# Minibinder substitutions against an actinomycete pyridoxamine 5'-phosphate oxidase N-terminal domain-containing protein

An arginine in a loop, with a lysine and further arginines nearby, gives a positively charged character to this site on the target, a pyridoxamine 5'-phosphate oxidase N-terminal domain-containing protein from Actinomycetes. All structures and binding verdicts here came from computation, not experiment.

Target sequence: MADDTYDPRTLIADSSLGILATIRANGLPQLSPVTTVYDRDADTVLVSMTAGRAKTVNLRRDPRAAVEFTSADGYTWATAEGAVTLTGPGTEPDGPEVDALVEYYRRGAGEHPDWDEYRSVMVSDRRVLMTLHIERVYGEKLR

Starting binder, 78 residues: KIKSLEELLEKIKNGEFDDELVSQLIDVHGKLTTSEIIEFAKKEMEPKKAKEFIDKVRNYNGGDPSAFLPSSKDRLLQ

Backbone model:
Amino acid sequence: MADDTYDPRTLIADSSLGILATIRANGLPQLSPVTTVYDRDADTVLVSMTAGRAKTVNLRRDPRAAVEFTSADGYTWATAEGAVTLTGPGTEPDGPEVDALVEYYRRGAGEHPDWDEYRSVMVSDRRVLMTLHIERVYGEKLR
Amino acid sequence: KIKSLEELLEKIKNGEFDDELVSQLIDVHGKLTTSEIIEFAKKEMEPKKAKEFIDKVRNYNGGDPSAFLPSSKDRLLQ
């Protein structure tokens, strides 16, 4: 019998490393590690990725995605599923697309030691912000 | 729209490529290994365009697990 007291959003909020699953053109899953930020007020998972990644191309074609989280000891896990929106890549370091990446970093890591350099790199790396709008969460705590 | 492999290779030879074309070549067709794609680019493309294309191919399947570190360029400069 599953433990009904476990809220999988707890692990999602406490994690910064997840495995993102996207859908390839042939229908097979594509999996890769991503750094995540959970926005509890919006109930979204944020991820930064470059525009040319397989996952990014997949998400432009098919916005369905899932992110899985597993605790360091392996006894707690969570999956968030939903639809994705993508912001960027931005071409202006002071533009709104890069502003969104700055906020993603600030939420996940705090103040960057050189925001001007960060903004410049987001443009040159063609960084895209993924927002997963959570539709379903499930998971299990074994201990 | 999915292009034939022949159309993809012709566009690549002419320096006409984007992220979608790379995705079709690698994930939709999958007929060439990464090494074969890179060798095609070195043999058939203008050198500056070949470098741009090869960089896209090499980075296509990468993950993004370290967004809170300085860029990999910053680590190389340290």

Initially, the binder laid a loop along the target's strands, with its Asp64 among target Arg53, Lys55 and Arg127, and its Phe68 against target Tyr104 and Tyr105. The binder's second and fourth helices touched the adjoining surface.

Substitutions always refer to the binder. Each mutant was made from, and compared with, the best design so far, called the parent. Only a beneficial mutant replaced its parent.

## 1. D27K, Y60W, F68L

Together, D27K, Y60W and F68L were predicted to be strongly deleterious. No reliable binding mode emerged. In the parent, Asp27 paired with target Arg24, Tyr60 rested on target Arg53 and Ala54, and Phe68 lay among target Thr35, Val37, Tyr104 and Tyr105. Charge reversal, added bulk or the missing phenyl ring could each have been responsible.

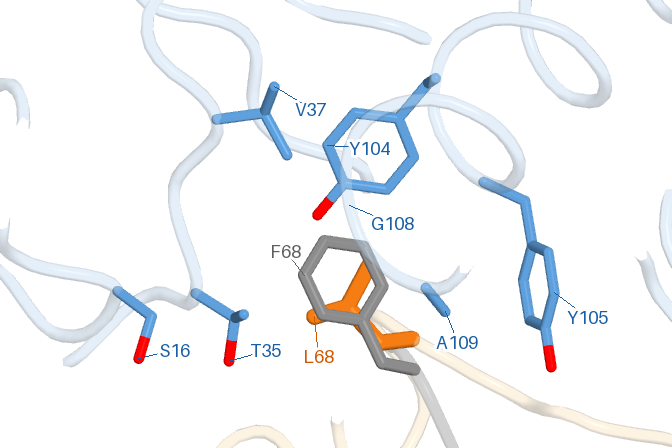
F68L near target Thr35, Val37, Tyr104 and Tyr105, with the old side chain gray, the new one orange and target residues blue. Each close-up shows one of several predicted models, with close polar atoms joined by dashes; the text follows the consensus of the predictions, so the two can differ.

## 2. E20R, D64E, F68Y

With E20R, D64E and F68Y, the modelled interface deteriorated sharply. The binder's placement became uncertain. Its Glu20 had only grazed target Val57, whereas Asp64 had formed salt bridges with target Arg53, Lys55 and Arg127. A longer acid there, or a hydroxyl on the enclosed Phe68 ring, may have fitted poorly, but neither was tested alone.

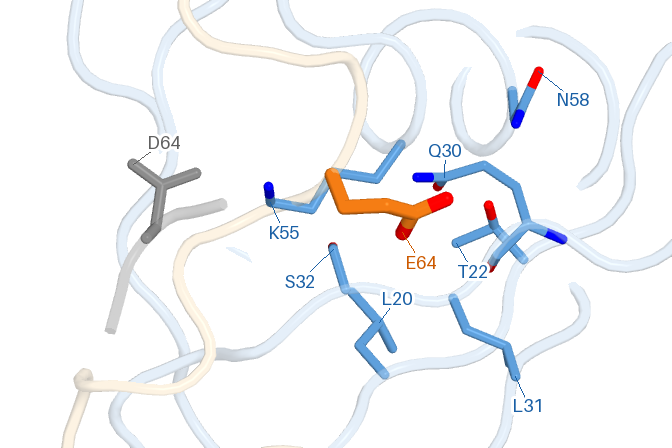
D64E, with the mutant laid onto the parent's pose, near target Gln30, Ser32, Lys55 and Asn58.

## 3. D27I

D27I alone was predicted to be deleterious. Isoleucine could not replace the salt bridge from the binder's second helix to target Arg24, and the complex could no longer be modelled with confidence. This charge pair probably helped orient the binder.

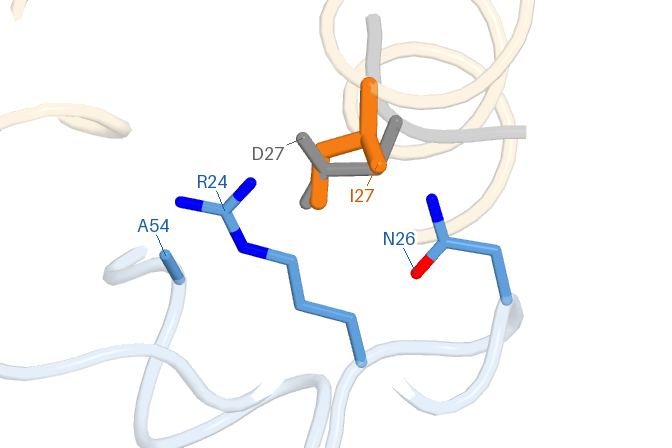
D27I beside target Arg24, Asn26 and Ala54.

## 4. N59S

The modelled interface improved with N59S, which was carried forward. Serine, in the binder's fourth helix, kept the backbone hydrogen bond that asparagine had made to target Arg53. The unchanged contacts did not explain the gain.

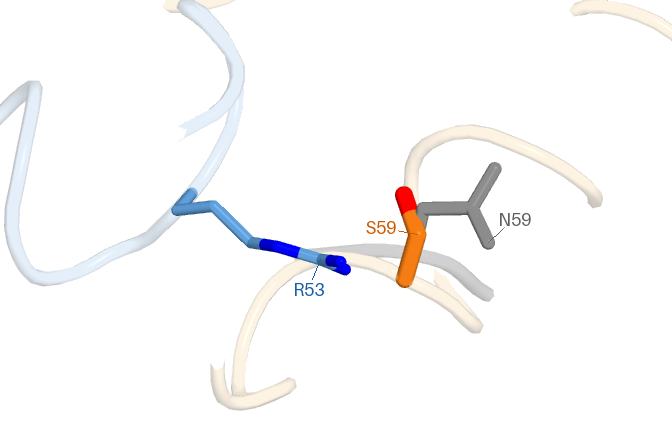
N59S next to target Arg53.

## 5. K56R

K56R was predicted to be beneficial and joined the parent. Like the lysine before it, this fourth-helix arginine sat near the positive charge of target Arg126, so the potential repulsion remained. The benefit may have been indirect: binder Ser59 gained a further hydrogen bond to target Arg53, and binder Arg75 formed a salt bridge with target Asp125.

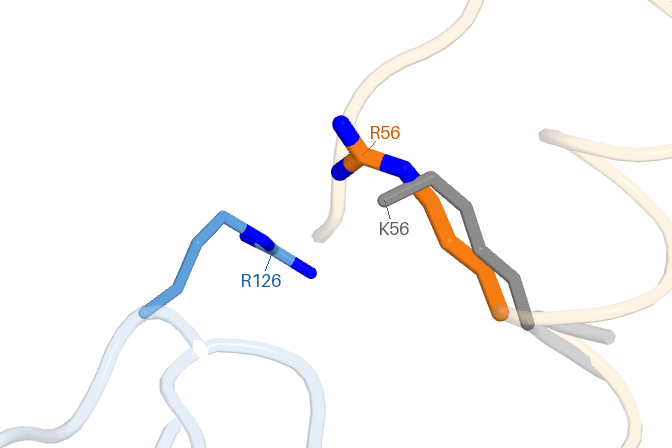
K56R near target Arg126.

## 6. P65L

P65L caused the modelled interface to deteriorate. Leucine extended this loop position's nonpolar contact from target Pro33 to Leu17 and Val34, and binder Ser72 reached target Glu117. However, binder Ser66 and Ala67 lost their backbone hydrogen bonds to target Thr35, and Ala67 no longer leaned on it. In this parent, the extra packing apparently did not make up for a disturbed loop.

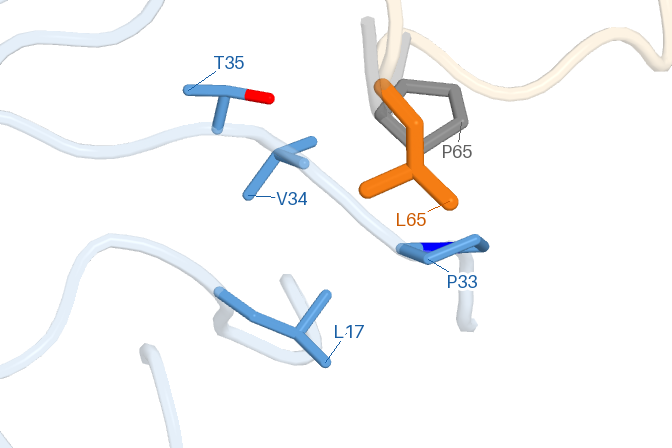
P65L among target Leu17, Pro33, Val34 and Thr35.

## 7. V28Q

The prediction for V28Q was neutral. Valine in the binder's second helix had just brushed target Ala25, and the longer glutamine settled against it. Closer contact with so small a side chain seemed to offer little.

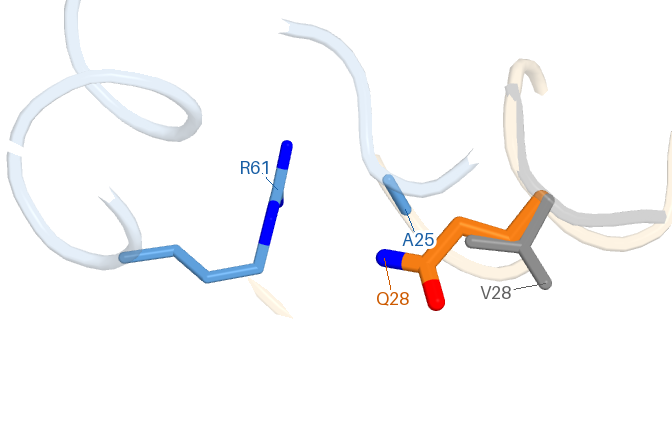
V28Q near target Ala25 and Arg61.

## 8. Y60F

Y60F left the modelled interface about as good as before. Phenylalanine preserved both the packing on target Arg53 and Ala54 and the main-chain hydrogen bond with Ala54. The tyrosine hydroxyl therefore appeared dispensable.

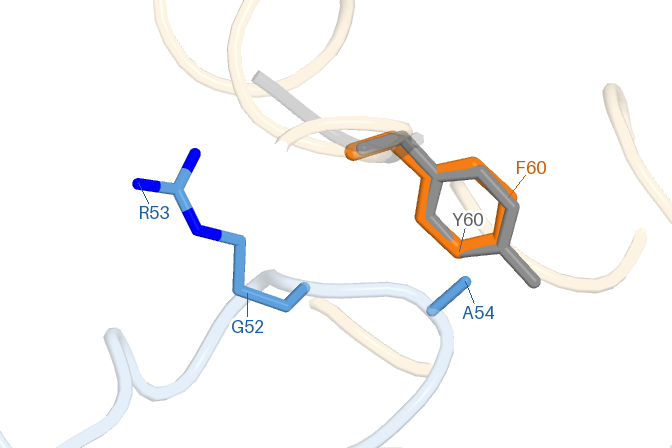
Y60F against target Gly52, Arg53 and Ala54.

## 9. D19Y, L69F, R75Q

The combination of D19Y, L69F and R75Q was predicted to be highly deleterious. It yielded no trustworthy docked structure. The mutant removed the charges pairing binder Asp19 with target Arg126 and binder Arg75 with target Asp125, while enlarging a residue that had skimmed target Tyr105 and His112. Lost charge pairing was a plausible cause, though the effects could not be separated.

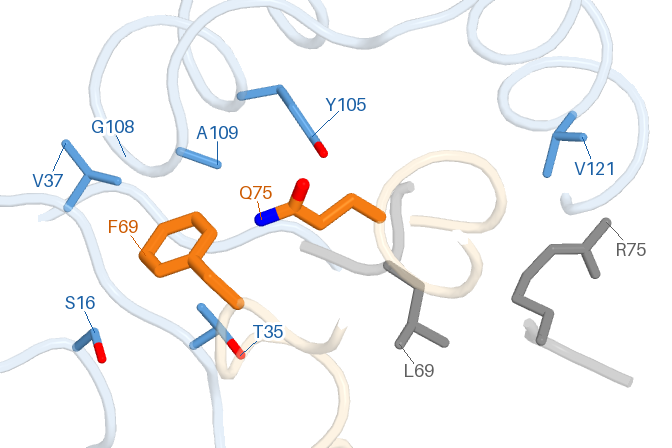
L69F and R75Q, with the mutant laid onto the parent's pose, near target Val37, Tyr105, Ala109 and Val121.

## 10. G62Q, S66H, L69R

G62Q, S66H and L69R jointly improved the modelled interface, and all were carried forward. Binder Gln62 kept glycine's backbone hydrogen bond to target Lys55 and added packing and a hydrogen bond to target Arg53, whose long, charged side chain suits an amide partner. Binder Asp64 also closed on Arg53.

Binder His66 retained the backbone bond to target Thr35, Arg69 stayed peripheral, and Arg75 lost its bridge to target Asp125. Closer engagement of Arg53 may explain the gain, but no single substitution could be credited.

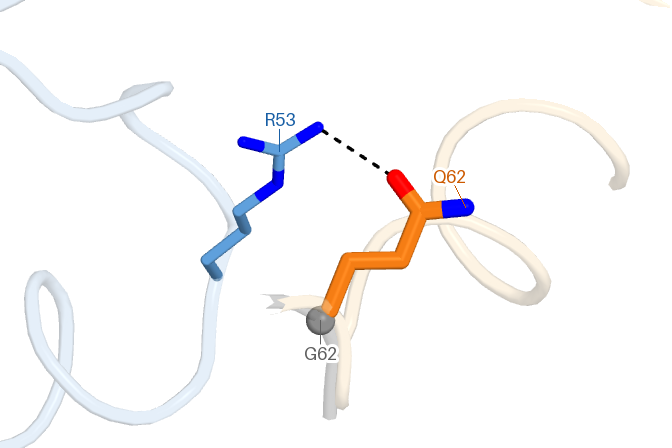
G62Q alongside target Arg53.

## 11. A67G

A67G was predicted to be neutral. Removing the methyl group cost this loop position its packing on target Thr35 and Tyr104, while the backbone hydrogen bond to Thr35 survived. That packing seemed to contribute little.

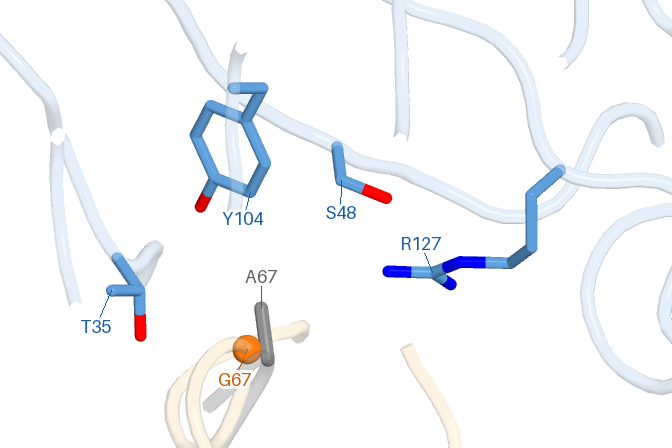
A67G near target Thr35, Ser48, Tyr104 and Arg127.

## 12. T33S, N61Y, P65L

As a group, T33S, N61Y and P65L were predicted to be beneficial, and this mutant became the parent. Binder position 33 had no lasting target contact before or after. Binder Tyr61 lay on target Ala54, which asparagine had scarcely reached, and Leu65 covered target Pro33 and Val34. Binder Asp64 gained packing on target Ser48 and Lys55 and a hydrogen bond to the Thr50 backbone, although binder positions 65 and 67 lost backbone bonds to target Thr35.

Since P65L alone had been deleterious in an earlier parent, either its effect depended on context or the accompanying substitutions outweighed it.

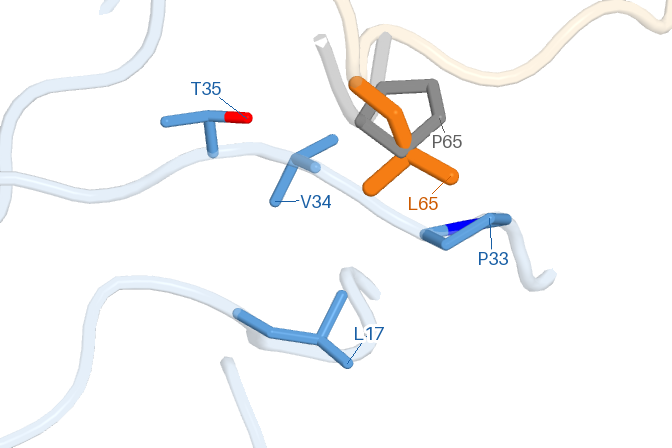
P65L beside target Leu17, Pro33, Val34 and Thr35.

## 13. D64W, L65V, F68Y

The modelled interface deteriorated severely under D64W, L65V and F68Y. The binder shifted, with Trp64 lying on target Leu17, Pro33 and Val34, away from aspartate's basic partners, and Val65 moving to target Arg127. Binder Tyr68 hydrogen-bonded to target Glu117 in place of phenylalanine's extensive packing.

Binder Gln62 and Gly63 lost backbone bonds to target Lys55 and Arg53, and new links from binder Glu20 and Ser23 to target Arg61 did not compensate. A bulky, uncharged ring probably suited the basic pocket poorly, though the other substitutions may have contributed.

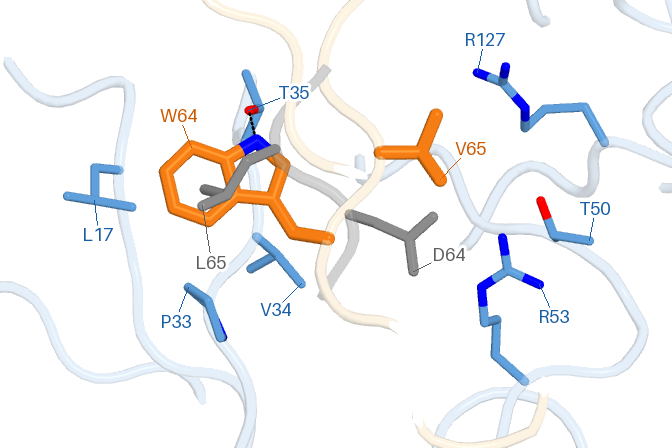
D64W and L65V near target Leu17, Pro33, Val34, Arg53 and Arg127.

## 14. T34I

T34I was neutral in the prediction. Neither threonine nor isoleucine at this position in the binder's third helix made steady contact with the target. Binder Phe68 picked up a backbone hydrogen bond to target Tyr105, without evident benefit.

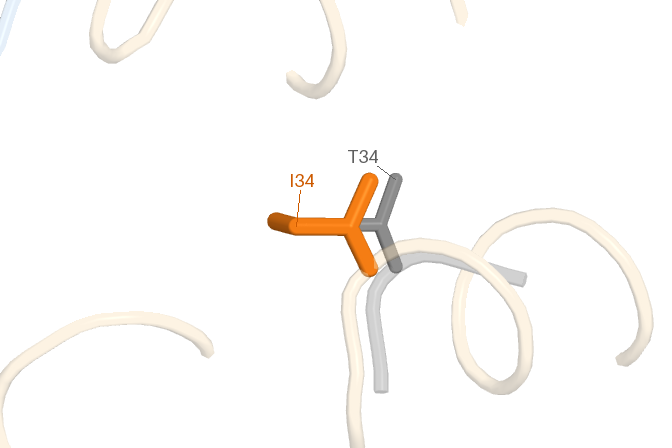
T34I, with no target residue close enough to draw.

## 15. T34I, K43S, A67G

Combining T34I, K43S and A67G made little difference to the predicted binding. Both third-helix positions stayed clear of the interface, while Gly67 gave up alanine's packing and only grazed target Thr35. The binder moved and its Asp64 lost the salt bridge to target Arg127, at no apparent cost.

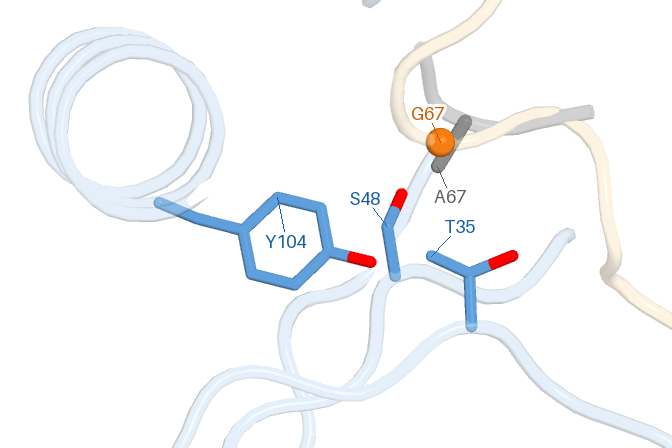
A67G near target Thr35, Ser48 and Tyr104.

## 16. D64N, H66N, S71K

D64N, H66N and S71K together were predicted to be very deleterious. Binder Asn64 still packed on target Ser48 and Met49 and hydrogen-bonded to Lys55, but lacked aspartate's salt bridges and its bond to the target Thr50 backbone. Binder Asn66 remained marginal, Lys71 reached target Val121, and Ser59 lost a hydrogen bond to target Arg53. Because asparagine nearly matches aspartate in shape, the missing charge was the likeliest cause, although it was not isolated.

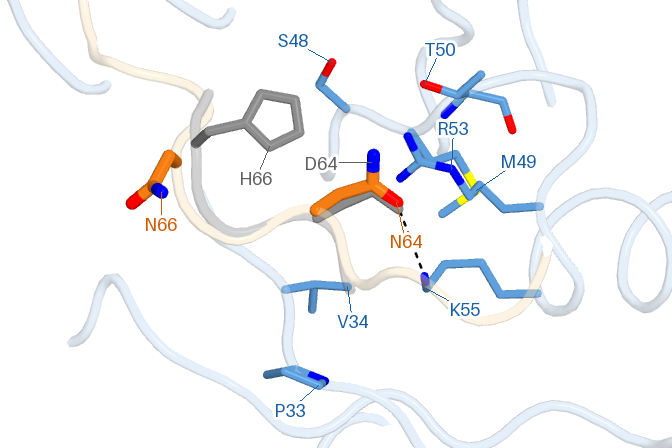
D64N and H66N near target Ser48, Met49, Thr50, Arg53 and Lys55.

## 17. A67G

On the current parent, A67G alone was again predicted to be neutral. Glycine abandoned the packing on target Thr35 and Tyr104, and binder Asp64 lost its bridge to target Arg127. As in mutant 15, these contacts appeared expendable.

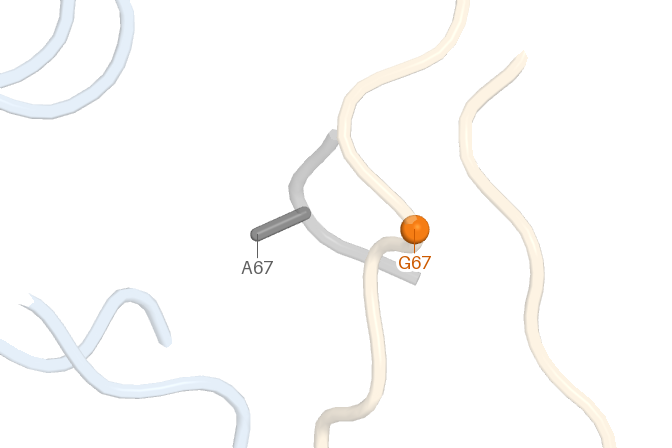
A67G, with the parent laid onto the mutant's pose and no target residue close enough to draw.

## The best design and what the target wants

Mutant 12 was the best overall, with a confidently modelled interface predicted to be far better than the starting one. It carried T33S, K56R, N59S, N61Y, G62Q, P65L, S66H and L69R.

Final sequence: KIKSLEELLEKIKNGEFDDELVSQLIDVHGKLSTSEIIEFAKKEMEPKKAKEFIDRVRSYYQGDLHAFRPSSKDRLLQ

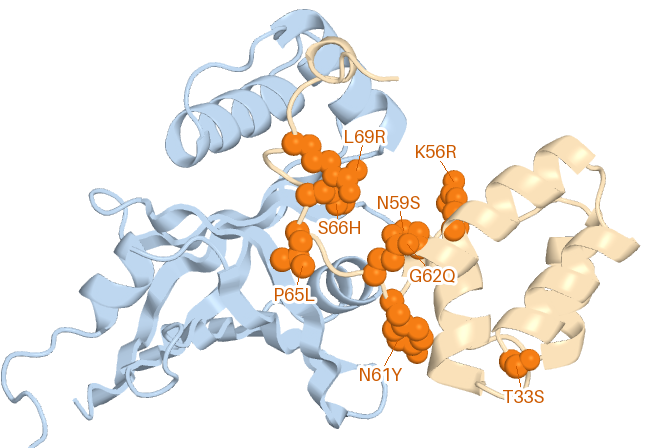
The final complex, with the target pale blue, the binder pale orange and side chains that differ from the start as orange spheres.

The predictions favored a binder loop that placed a short acid, Asp64, against target Arg53 and Lys55, and a phenyl ring, Phe68, against target Tyr104 and Tyr105. Every mutant altering either fared much worse, though always alongside other substitutions. Binder Asp27 opposite target Arg24 had support from a single substitution, while the case for Asp19 opposite target Arg126 was less direct.

Around target Arg53 and Ala54, the models favored a small polar binder residue at 59 and accepted either tyrosine or phenylalanine at 60. Arginine was preferred to lysine at 56. An amide at 62 and an aromatic ring at 61 belonged to beneficial combinations, and binder positions 28, 34, 43 and 67 tolerated the changes tried.

The predictions argued against removing the binder's interface acids, resizing residues 64 or 68, and adding nonpolar bulk at 65 without checking the loop's hydrogen bonds.